The target was a PD-(D/E)XK nuclease superfamily protein from Alphaproteobacteria, possibly a single domain of it: MVNELCHIYNFQERDIDLLLAEELRVNGEFAAWFMDRASPQIPVLGPAFKTRISVVEDGSEADVIACFRRADGGVHRVFIEDKISAPLMPDQLARYQRRAAAEQLRGESKSYSVVLFAPAGYGSGLPDGVLWLTFEEAAVALEQNKNDHRAAYKAEFLRAALPRTSPAARDAHVVDVEPYLADWWEAVYVMLEREFPGFFVPPKTRYPRSVYFSPRTGGMADYLRVDFKGHLGEVDLAIKNVNYADLALCLKGLQLPGSLVENGKSTAIRIAGLEKFVIADGYNVIETKVRAAYAAAAKLLTFWKENRELFDSLALR

The starting design was a 65-residue minibinder: MDKIEELEIELYEYLDDPKLVRKLIRRMRESGDDLNWDNVESYLEDFDVDDDDFEIIMSVVAYIL

The predicted pose of the binder on its target:
Amino acid sequence: MVNELCHIYNFQERDIDLLLAEELRVNGEFAAWFMDRASPQIPVLGPAFKTRISVVEDGSEADVIACFRRADGGVHRVFIEDKISAPLMPDQLARYQRRAAAEQLRGESKSYSVVLFAPAGYGSGLPDGVLWLTFEEAAVALEQNKNDHRAAYKAEFLRAALPRTSPAARDAHVVDVEPYLADWWEAVYVMLEREFPGFFVPPKTRYPRSVYFSPRTGGMADYLRVDFKGHLGEVDLAIKNVNYADLALCLKGLQLPGSLVENGKSTAIRIAGLEKFVIADGYNVIETKVRAAYAAAAKLLTFWKENRELFDSLALR
Amino acid sequence: MDKIEELEIELYEYLDDPKLVRKLIRRMRESGDDLNWDNVESYLEDFDVDDDDFEIIMSVVAYIL
């Protein structure tokens, strides 16, 4: 039987956050199972008395925080990271551990746990003290009461949320819905091979309806990004994590190929005043404008290359 | 439907990182400004967003605008 939830929903981590927060709060049998796995040495009095989703404190965001009443009257806080297929960021779980420890030292909890809630096969190599609970185990736990049709539905939900296991299956969801787009990219690559060899745009970053893209070329430093803003008639060379004042001072006295633009904690060198274009107009119509944008990008990268030591001294700190 | 809501809906489809989407949308709503290319670009730089995610997000923004 096909799982009907697969036809109705595009499952996201928020859906898992909500399911988990509800069941920990209202389903005593599930909460007991969860705590037996997440904190076996901490006896608690019933389900979570409080759950919170998307909590931002001390500069970090936890997916779910659940609070349990300990048998001794104290509070046990559980920090839960939900993952379907996205990778963990470096140090993410360790940051949760440090946050939880700081909260305990401030008296906000008597004890804590950090839990990864993710499908079986998601990964390994978790920090010491982090427990991994799987969607599959939780689905089995939800089904323990055969007469609880609400819990059985949520078990089906968790099983339907399991990711497809291959990158090709994920890439198939980014189907080109604009038939001309493939012809457009083919025409661009023919021109690039002839006139701007070495430039490319990774296929995995191509949004099917795109009017913006970020060409790349060999020899670019990791702190650079080239931005084609065809709808604005602009091409930027972005210098990541270098503020405007530092870059302006460093480049003082040089003849810049464009103007400096503040961009959050980064700075860009912008060539503006190009003719605007949108990809939907078709390559043959906009060919000259696309060519001008690549020429501007090449000019920006030449300036960077000629002054690389200056840029490296700021960006590589 | 305003353009920020349109962006949010589209990003949930194309970006497998709903926490990033929520963080971005929250930041945009806190500013009180309409959807603006430069503002979104600045927020993503402040967030140290991965280059692939950066390109996807800004591609959707460019299309919606």

The site consisted largely of target loops, with some strand residues. On binder helix 3, Trp37 lay against target Tyr212, Lys229, His231 and Leu232, while Glu41 and Glu45 paired with target Lys229 and Arg225, respectively. Binder helix 4 brought acidic residues to target Lys204, Arg216 and Lys240, and joined helix 1 around target Tyr207. Nothing was measured at the bench: every structure and outcome here came from computational prediction.

The first candidate changed binder proline 18 to aspartate, and predicted affinity went up. Neither side chain made steady contact with the target, so the effect was probably indirect, perhaps through the conformation of helix 2. Elsewhere, the backbone of binder Ser42 gained a hydrogen bond to target Asn263, and binder Ile56 settled against target Arg206. This candidate became the incumbent, the design on which further substitutions were made.

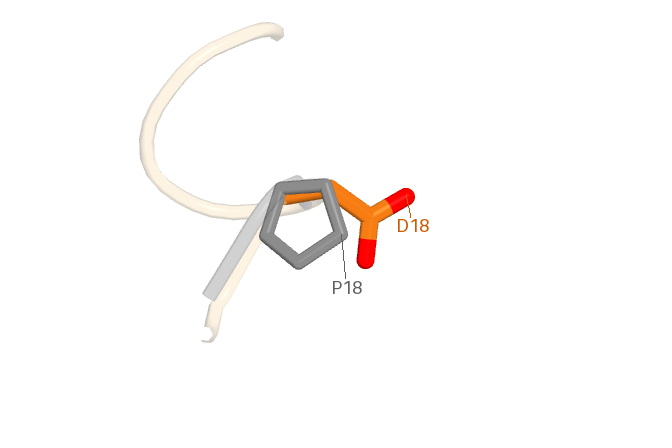
Proline 18 to aspartate, with the old side chain gray and the new one orange; target residues, blue in the close-ups, are too distant to appear here. Throughout, dashed lines are the polar contacts of just the one model drawn; the discussion ignores those that don't recur across predictions.

Tryptophan 37 to valine, aspartate 38 to alanine, phenylalanine 54 to glutamine and serine 59 to leucine were assessed together; the computed verdict was strongly detrimental. The binder could no longer be placed reliably. Valine would fill little of the tryptophan's space, and leucine could not reproduce the serine's hydrogen bond to the backbone of target Tyr212. Both were plausible causes, but neither was tested alone.

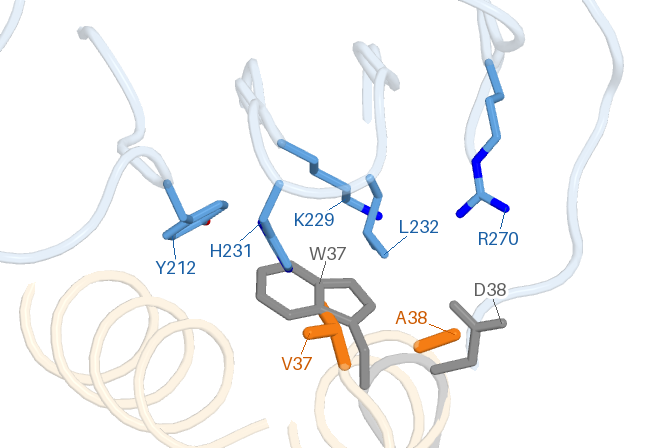
Tryptophan 37 to valine and aspartate 38 to alanine, beside target Tyr212, Lys229, His231 and Leu232.

Following valine 60 to isoleucine in helix 4, the modelled complex was less stable. Both residues rested on target Tyr207, so the extra carbon found no new partner. Farther away, binder Trp37 lost touch with target Leu232 and binder Ser42 lost its bond to target Asn263. The local contacts did not explain the decline.

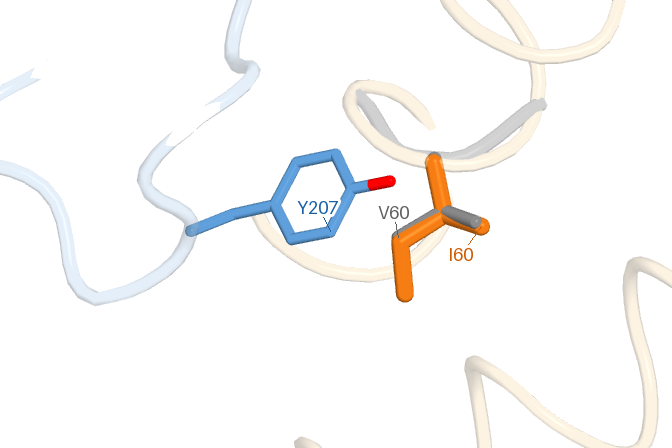
Valine 60 to isoleucine, beside target Tyr207.

Predicted affinity for the aspartate 52 to proline candidate stayed about the same. This helix 4 position gave up a salt bridge with target Arg216, the binder shifted, and its Ser59 gained a hydrogen bond to target Lys204. The bridge therefore seemed dispensable, or at least replaceable. The incumbent was kept.

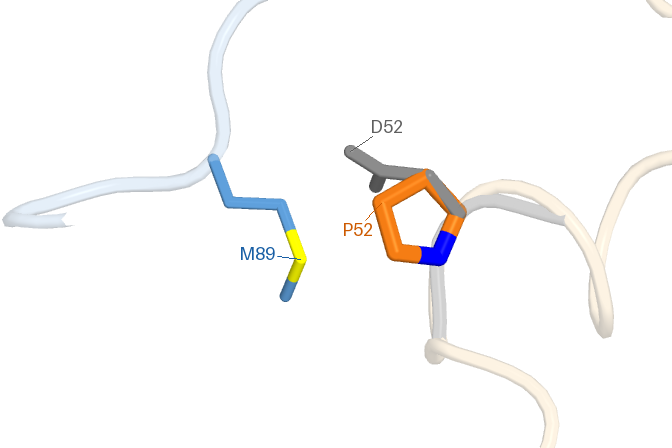
Aspartate 52 to proline, shown with target Met89.

The next candidate combined glutamate 10 to glutamine, aspartate 53 to asparagine, phenylalanine 54 to tryptophan and glutamate 55 to leucine, and the prediction judged it highly detrimental. Binder Asp53 and Glu55 had formed salt bridges with target Arg206 and Arg216, and Glu55 had also hydrogen-bonded to the backbone of target Ser214. These links vanished and the binder moved, although its Leu55 still touched the target and its Trp54 stayed on target Arg225. Stripping negative charge from a face that met arginines was a likely cost.

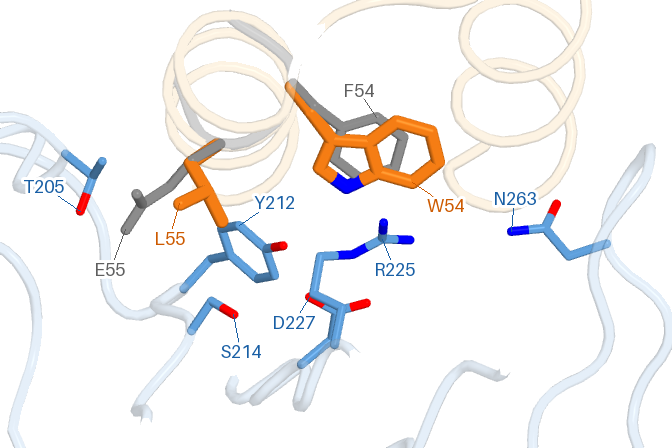
Glutamate 55 to leucine and phenylalanine 54 to tryptophan, with target Thr205, Tyr212, Ser214 and Arg225.

After glutamate 13 to aspartate, lysine 23 to arginine and tryptophan 37 to phenylalanine, the complex was predicted to be more stable. Binder Phe37 kept all the tryptophan's partners, suggesting that a single ring was enough there. The backbone of binder Asp13 gained a hydrogen bond to target Arg170, while binder Arg23 only grazed target Met89. The credit could not be divided, and all three substitutions entered the incumbent.

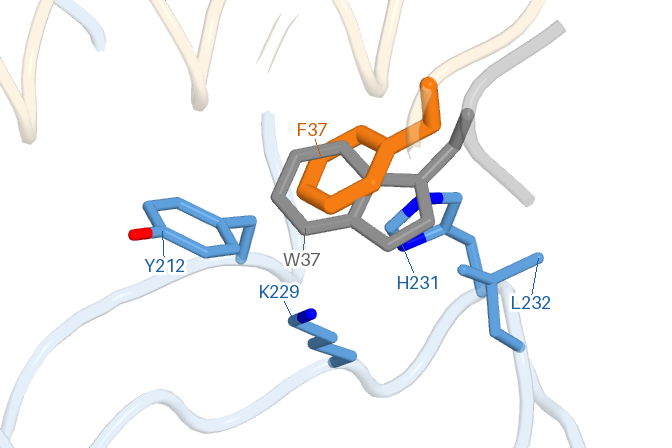
Tryptophan 37 to phenylalanine, among target Tyr212, Lys229, His231 and Leu232.

With isoleucine 56 to threonine, expected affinity was essentially unchanged. The smaller, more polar side chain in helix 4 let go of target Arg206, and binder Glu10, Tyr14 and Ser59 lost contacts with target Tyr207. A new hydrogen bond from the backbone of binder Asp46 to target Lys265 may have compensated. The substitution was not carried forward.

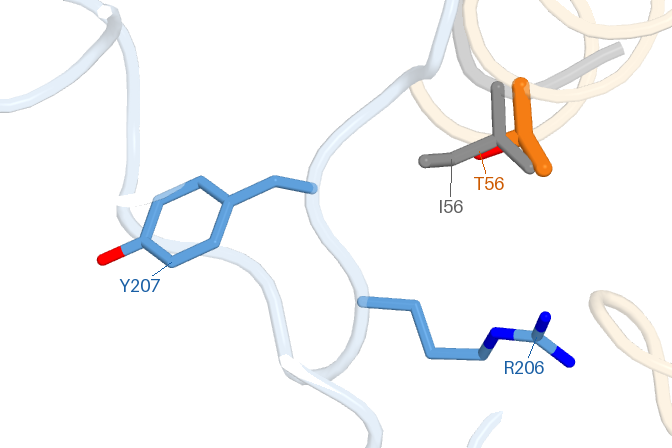
Isoleucine 56 to threonine, near target Arg206 and Tyr207.

Tyrosine 14 to isoleucine, glutamate 45 to leucine, aspartate 52 to glutamate and glutamate 55 to glutamine were evaluated as a set; the modelled effect was severely detrimental. No trustworthy arrangement of the complex emerged, leaving only the old contacts as clues. Binder Tyr14 had lain against target Arg170 and Tyr207, and binder Glu45 had made a salt bridge with target Arg225 and a hydrogen bond to target Ser266. Leucine could supply neither polar interaction, which may have been part of the problem.

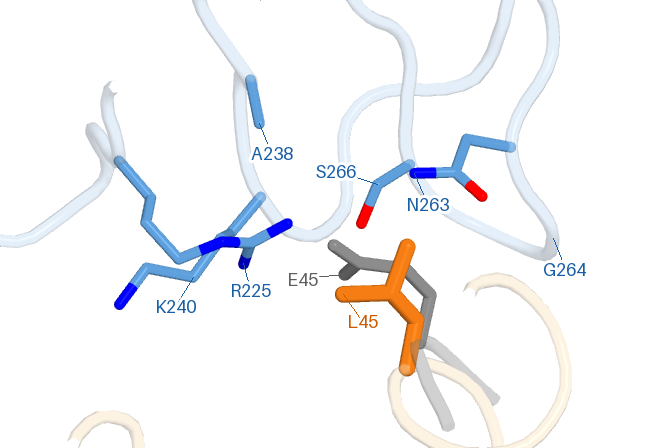
Glutamate 45 to leucine, with target Arg225, Asn263 and Ser266.

Following tyrosine 14 to phenylalanine, lysine 19 to aspartate, aspartate 46 to glutamate and aspartate 48 to glycine, the computed complex was far less stable. Reversing the charge at binder position 19 removed a salt bridge with target Asp63, and the longer Glu46 lost the hydrogen bond to the backbone of target Lys265. The binder shifted, though its Phe14 still reached target Tyr207. The lost polar links could have contributed, as could a loop loosened by glycine.

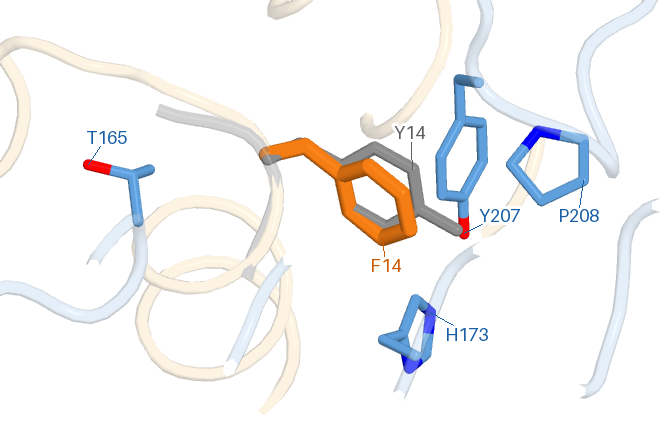
Tyrosine 14 to phenylalanine, near target His173, Tyr207 and Pro208.

Predicted affinity for the glutamate 45 to methionine candidate fell sharply. Methionine only brushed target Arg225, Ala238 and Ser266, the glutamate's salt bridge and hydrogen bond were gone, and the binder changed position. This lone substitution offered similar reach without the charge, so it pointed to the carboxylate as the important feature at this spot on helix 3.

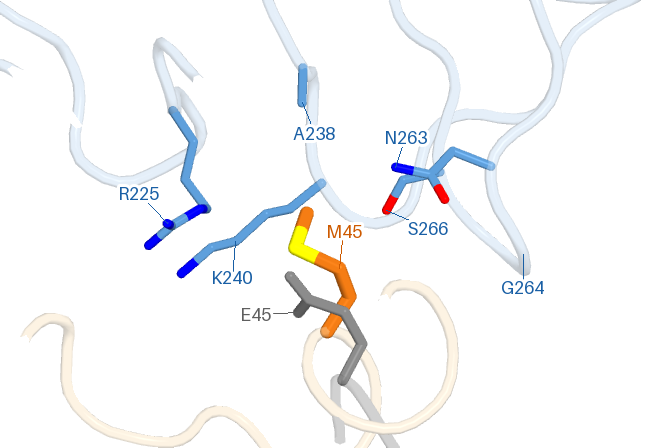
Glutamate 45 to methionine, with target Arg225, Ala238 and Ser266.

Valine 49 to threonine, tyrosine 63 to valine, isoleucine 64 to leucine and leucine 65 to alanine came next; the computed verdict was beneficial. Of these, only binder position 63 steadily touched the target, where valine kept the contacts with target Tyr207 and Arg209 and added Ser210. Binder Asp50 also reached target Pro87, and binder Ile56 reached target Tyr207. A less bulky end to helix 4 may have seated better, though no substitution was isolated. All four passed into the incumbent.

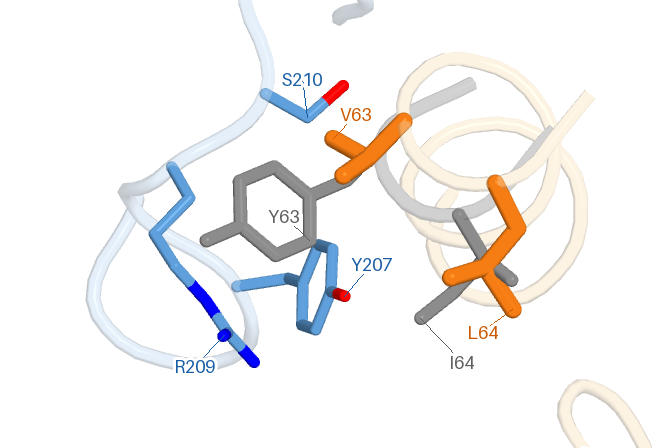
Tyrosine 63 to valine and isoleucine 64 to leucine, beside target Tyr207, Arg209 and Ser210.

After alanine 62 to arginine, the complex was predicted to be much less stable. The alanine's methyl group on helix 4 had sat against target His231, and with arginine the binder had no dependable placement. Most likely a long, positively charged side chain could not be accommodated at such close quarters.

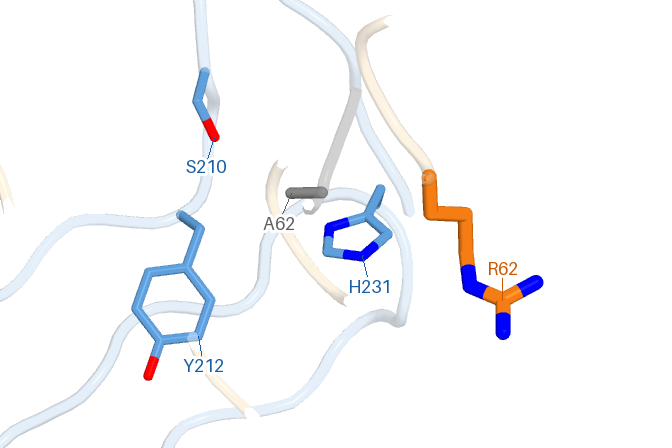
Alanine 62 to arginine, with target Ser210, Tyr212 and His231.

For leucine 15 to alanine, serine 42 to methionine and aspartate 51 to lysine together, modelled affinity dropped steeply. Binder position 15 lost its backbone hydrogen bonds to target Asn10 and Gln12, and position 42 lost its own to target Asn263, as the binder moved. Binder Asp51 had paired with target Lys240, whereas Lys51 lay at the fringe of target Arg216 and Arg225. Repulsion in this basic patch was one reasonable suspect.

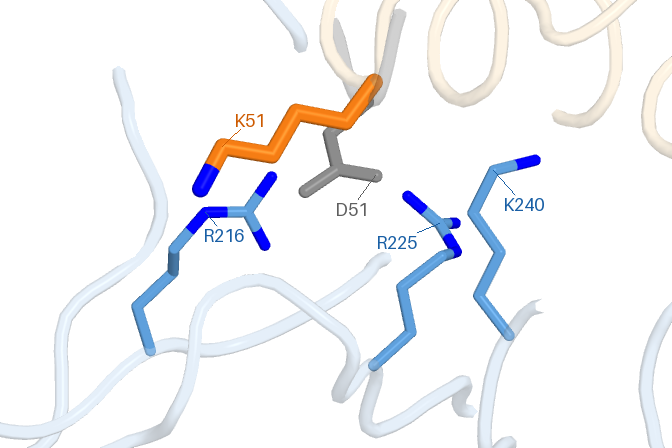
Aspartate 51 to lysine, near target Arg216, Arg225 and Lys240.

Aspartate 13 to asparagine, aspartate 16 to serine and valine 60 to isoleucine were assessed together; the predicted effect was inconsequential. Binder Ser16 lost the aspartate's hydrogen bonds to target Ser85, but also removed a negative charge from beside target Glu13, while binder Asn13 met target Tyr9. Binder Ile60, unfavorable alone in an earlier incumbent, again lay on target Tyr207. Gains and losses may have cancelled, and the incumbent stayed.

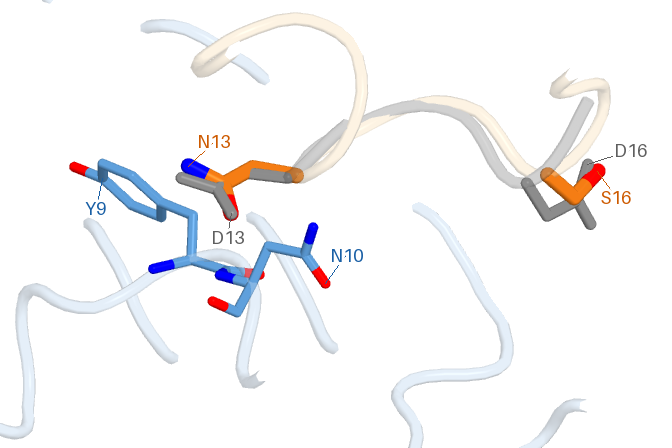
Aspartate 16 to serine and aspartate 13 to asparagine, with target Tyr9 and Asn10.

Following phenylalanine 37 to methionine, the modelled complex was less stable. Methionine held on to target Tyr212 and His231 but not Lys229 or Leu232. Being hydrophobic was apparently not enough, since a slender, flexible chain covered this patch less fully than a flat ring.

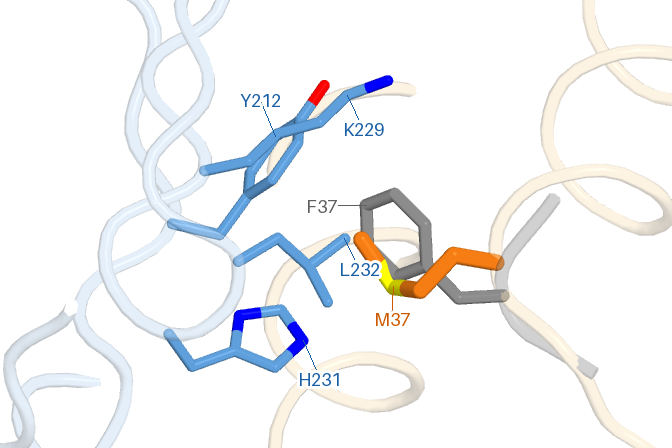
Phenylalanine 37 to methionine, among target Tyr212, Lys229, His231 and Leu232.

With phenylalanine 37 to tyrosine, phenylalanine 54 to tryptophan and glutamate 55 to valine, predicted affinity went far down. Binder Tyr37 lacked the contact with target His231, Val55 lost the hydrogen bond to target Ser214, and the unchanged Glu45 lost its bridge to target Arg225. New links, including a hydrogen bond from binder Trp54 to target Tyr212, did not make up the difference. Both candidates pairing Trp54 with a hydrophobic residue 55 fared badly, so those effects could not be separated.

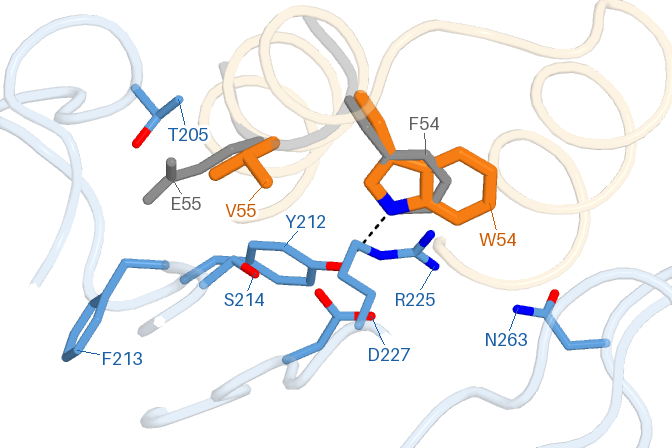
Glutamate 55 to valine and phenylalanine 54 to tryptophan, with target Tyr212, Phe213, Ser214 and Arg225.

The best design overall, predicted to be far better than the start, carried proline 18 to aspartate, glutamate 13 to aspartate, lysine 23 to arginine, tryptophan 37 to phenylalanine, valine 49 to threonine, tyrosine 63 to valine, isoleucine 64 to leucine and leucine 65 to alanine.

Its sequence was: MDKIEELEIELYDYLDDDKLVRRLIRRMRESGDDLNFDNVESYLEDFDTDDDDFEIIMSVVAVLA

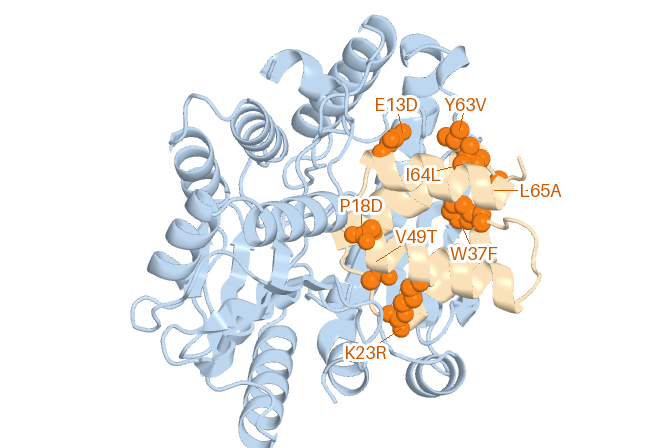
The whole final complex, with the target pale blue, the binder pale orange and the side chains that differ from the start as orange spheres.

For this target, the predictions most clearly favored a binder with glutamate at 45, facing target Arg225 and Ser266; an aromatic ring such as phenylalanine at 37, spanning target Tyr212, Lys229, His231 and Leu232; and a small residue such as alanine at 62, against target His231. With less certainty, they favored valines at binder positions 60 and 63 beside target Tyr207, acidic residues at 46, 51 and 55, and lysine at 19 opposite target Asp63. Aspartate was preferred to proline at binder position 18, while positions 52 and 56 tolerated the changes tried. The predictions argued against removing the carboxylate at 45, putting a flexible chain at 37 or crowding position 62 and, on the weaker evidence of combined substitutions, against reversing charges in salt bridges or pairing tryptophan at 54 with a hydrophobic residue at 55.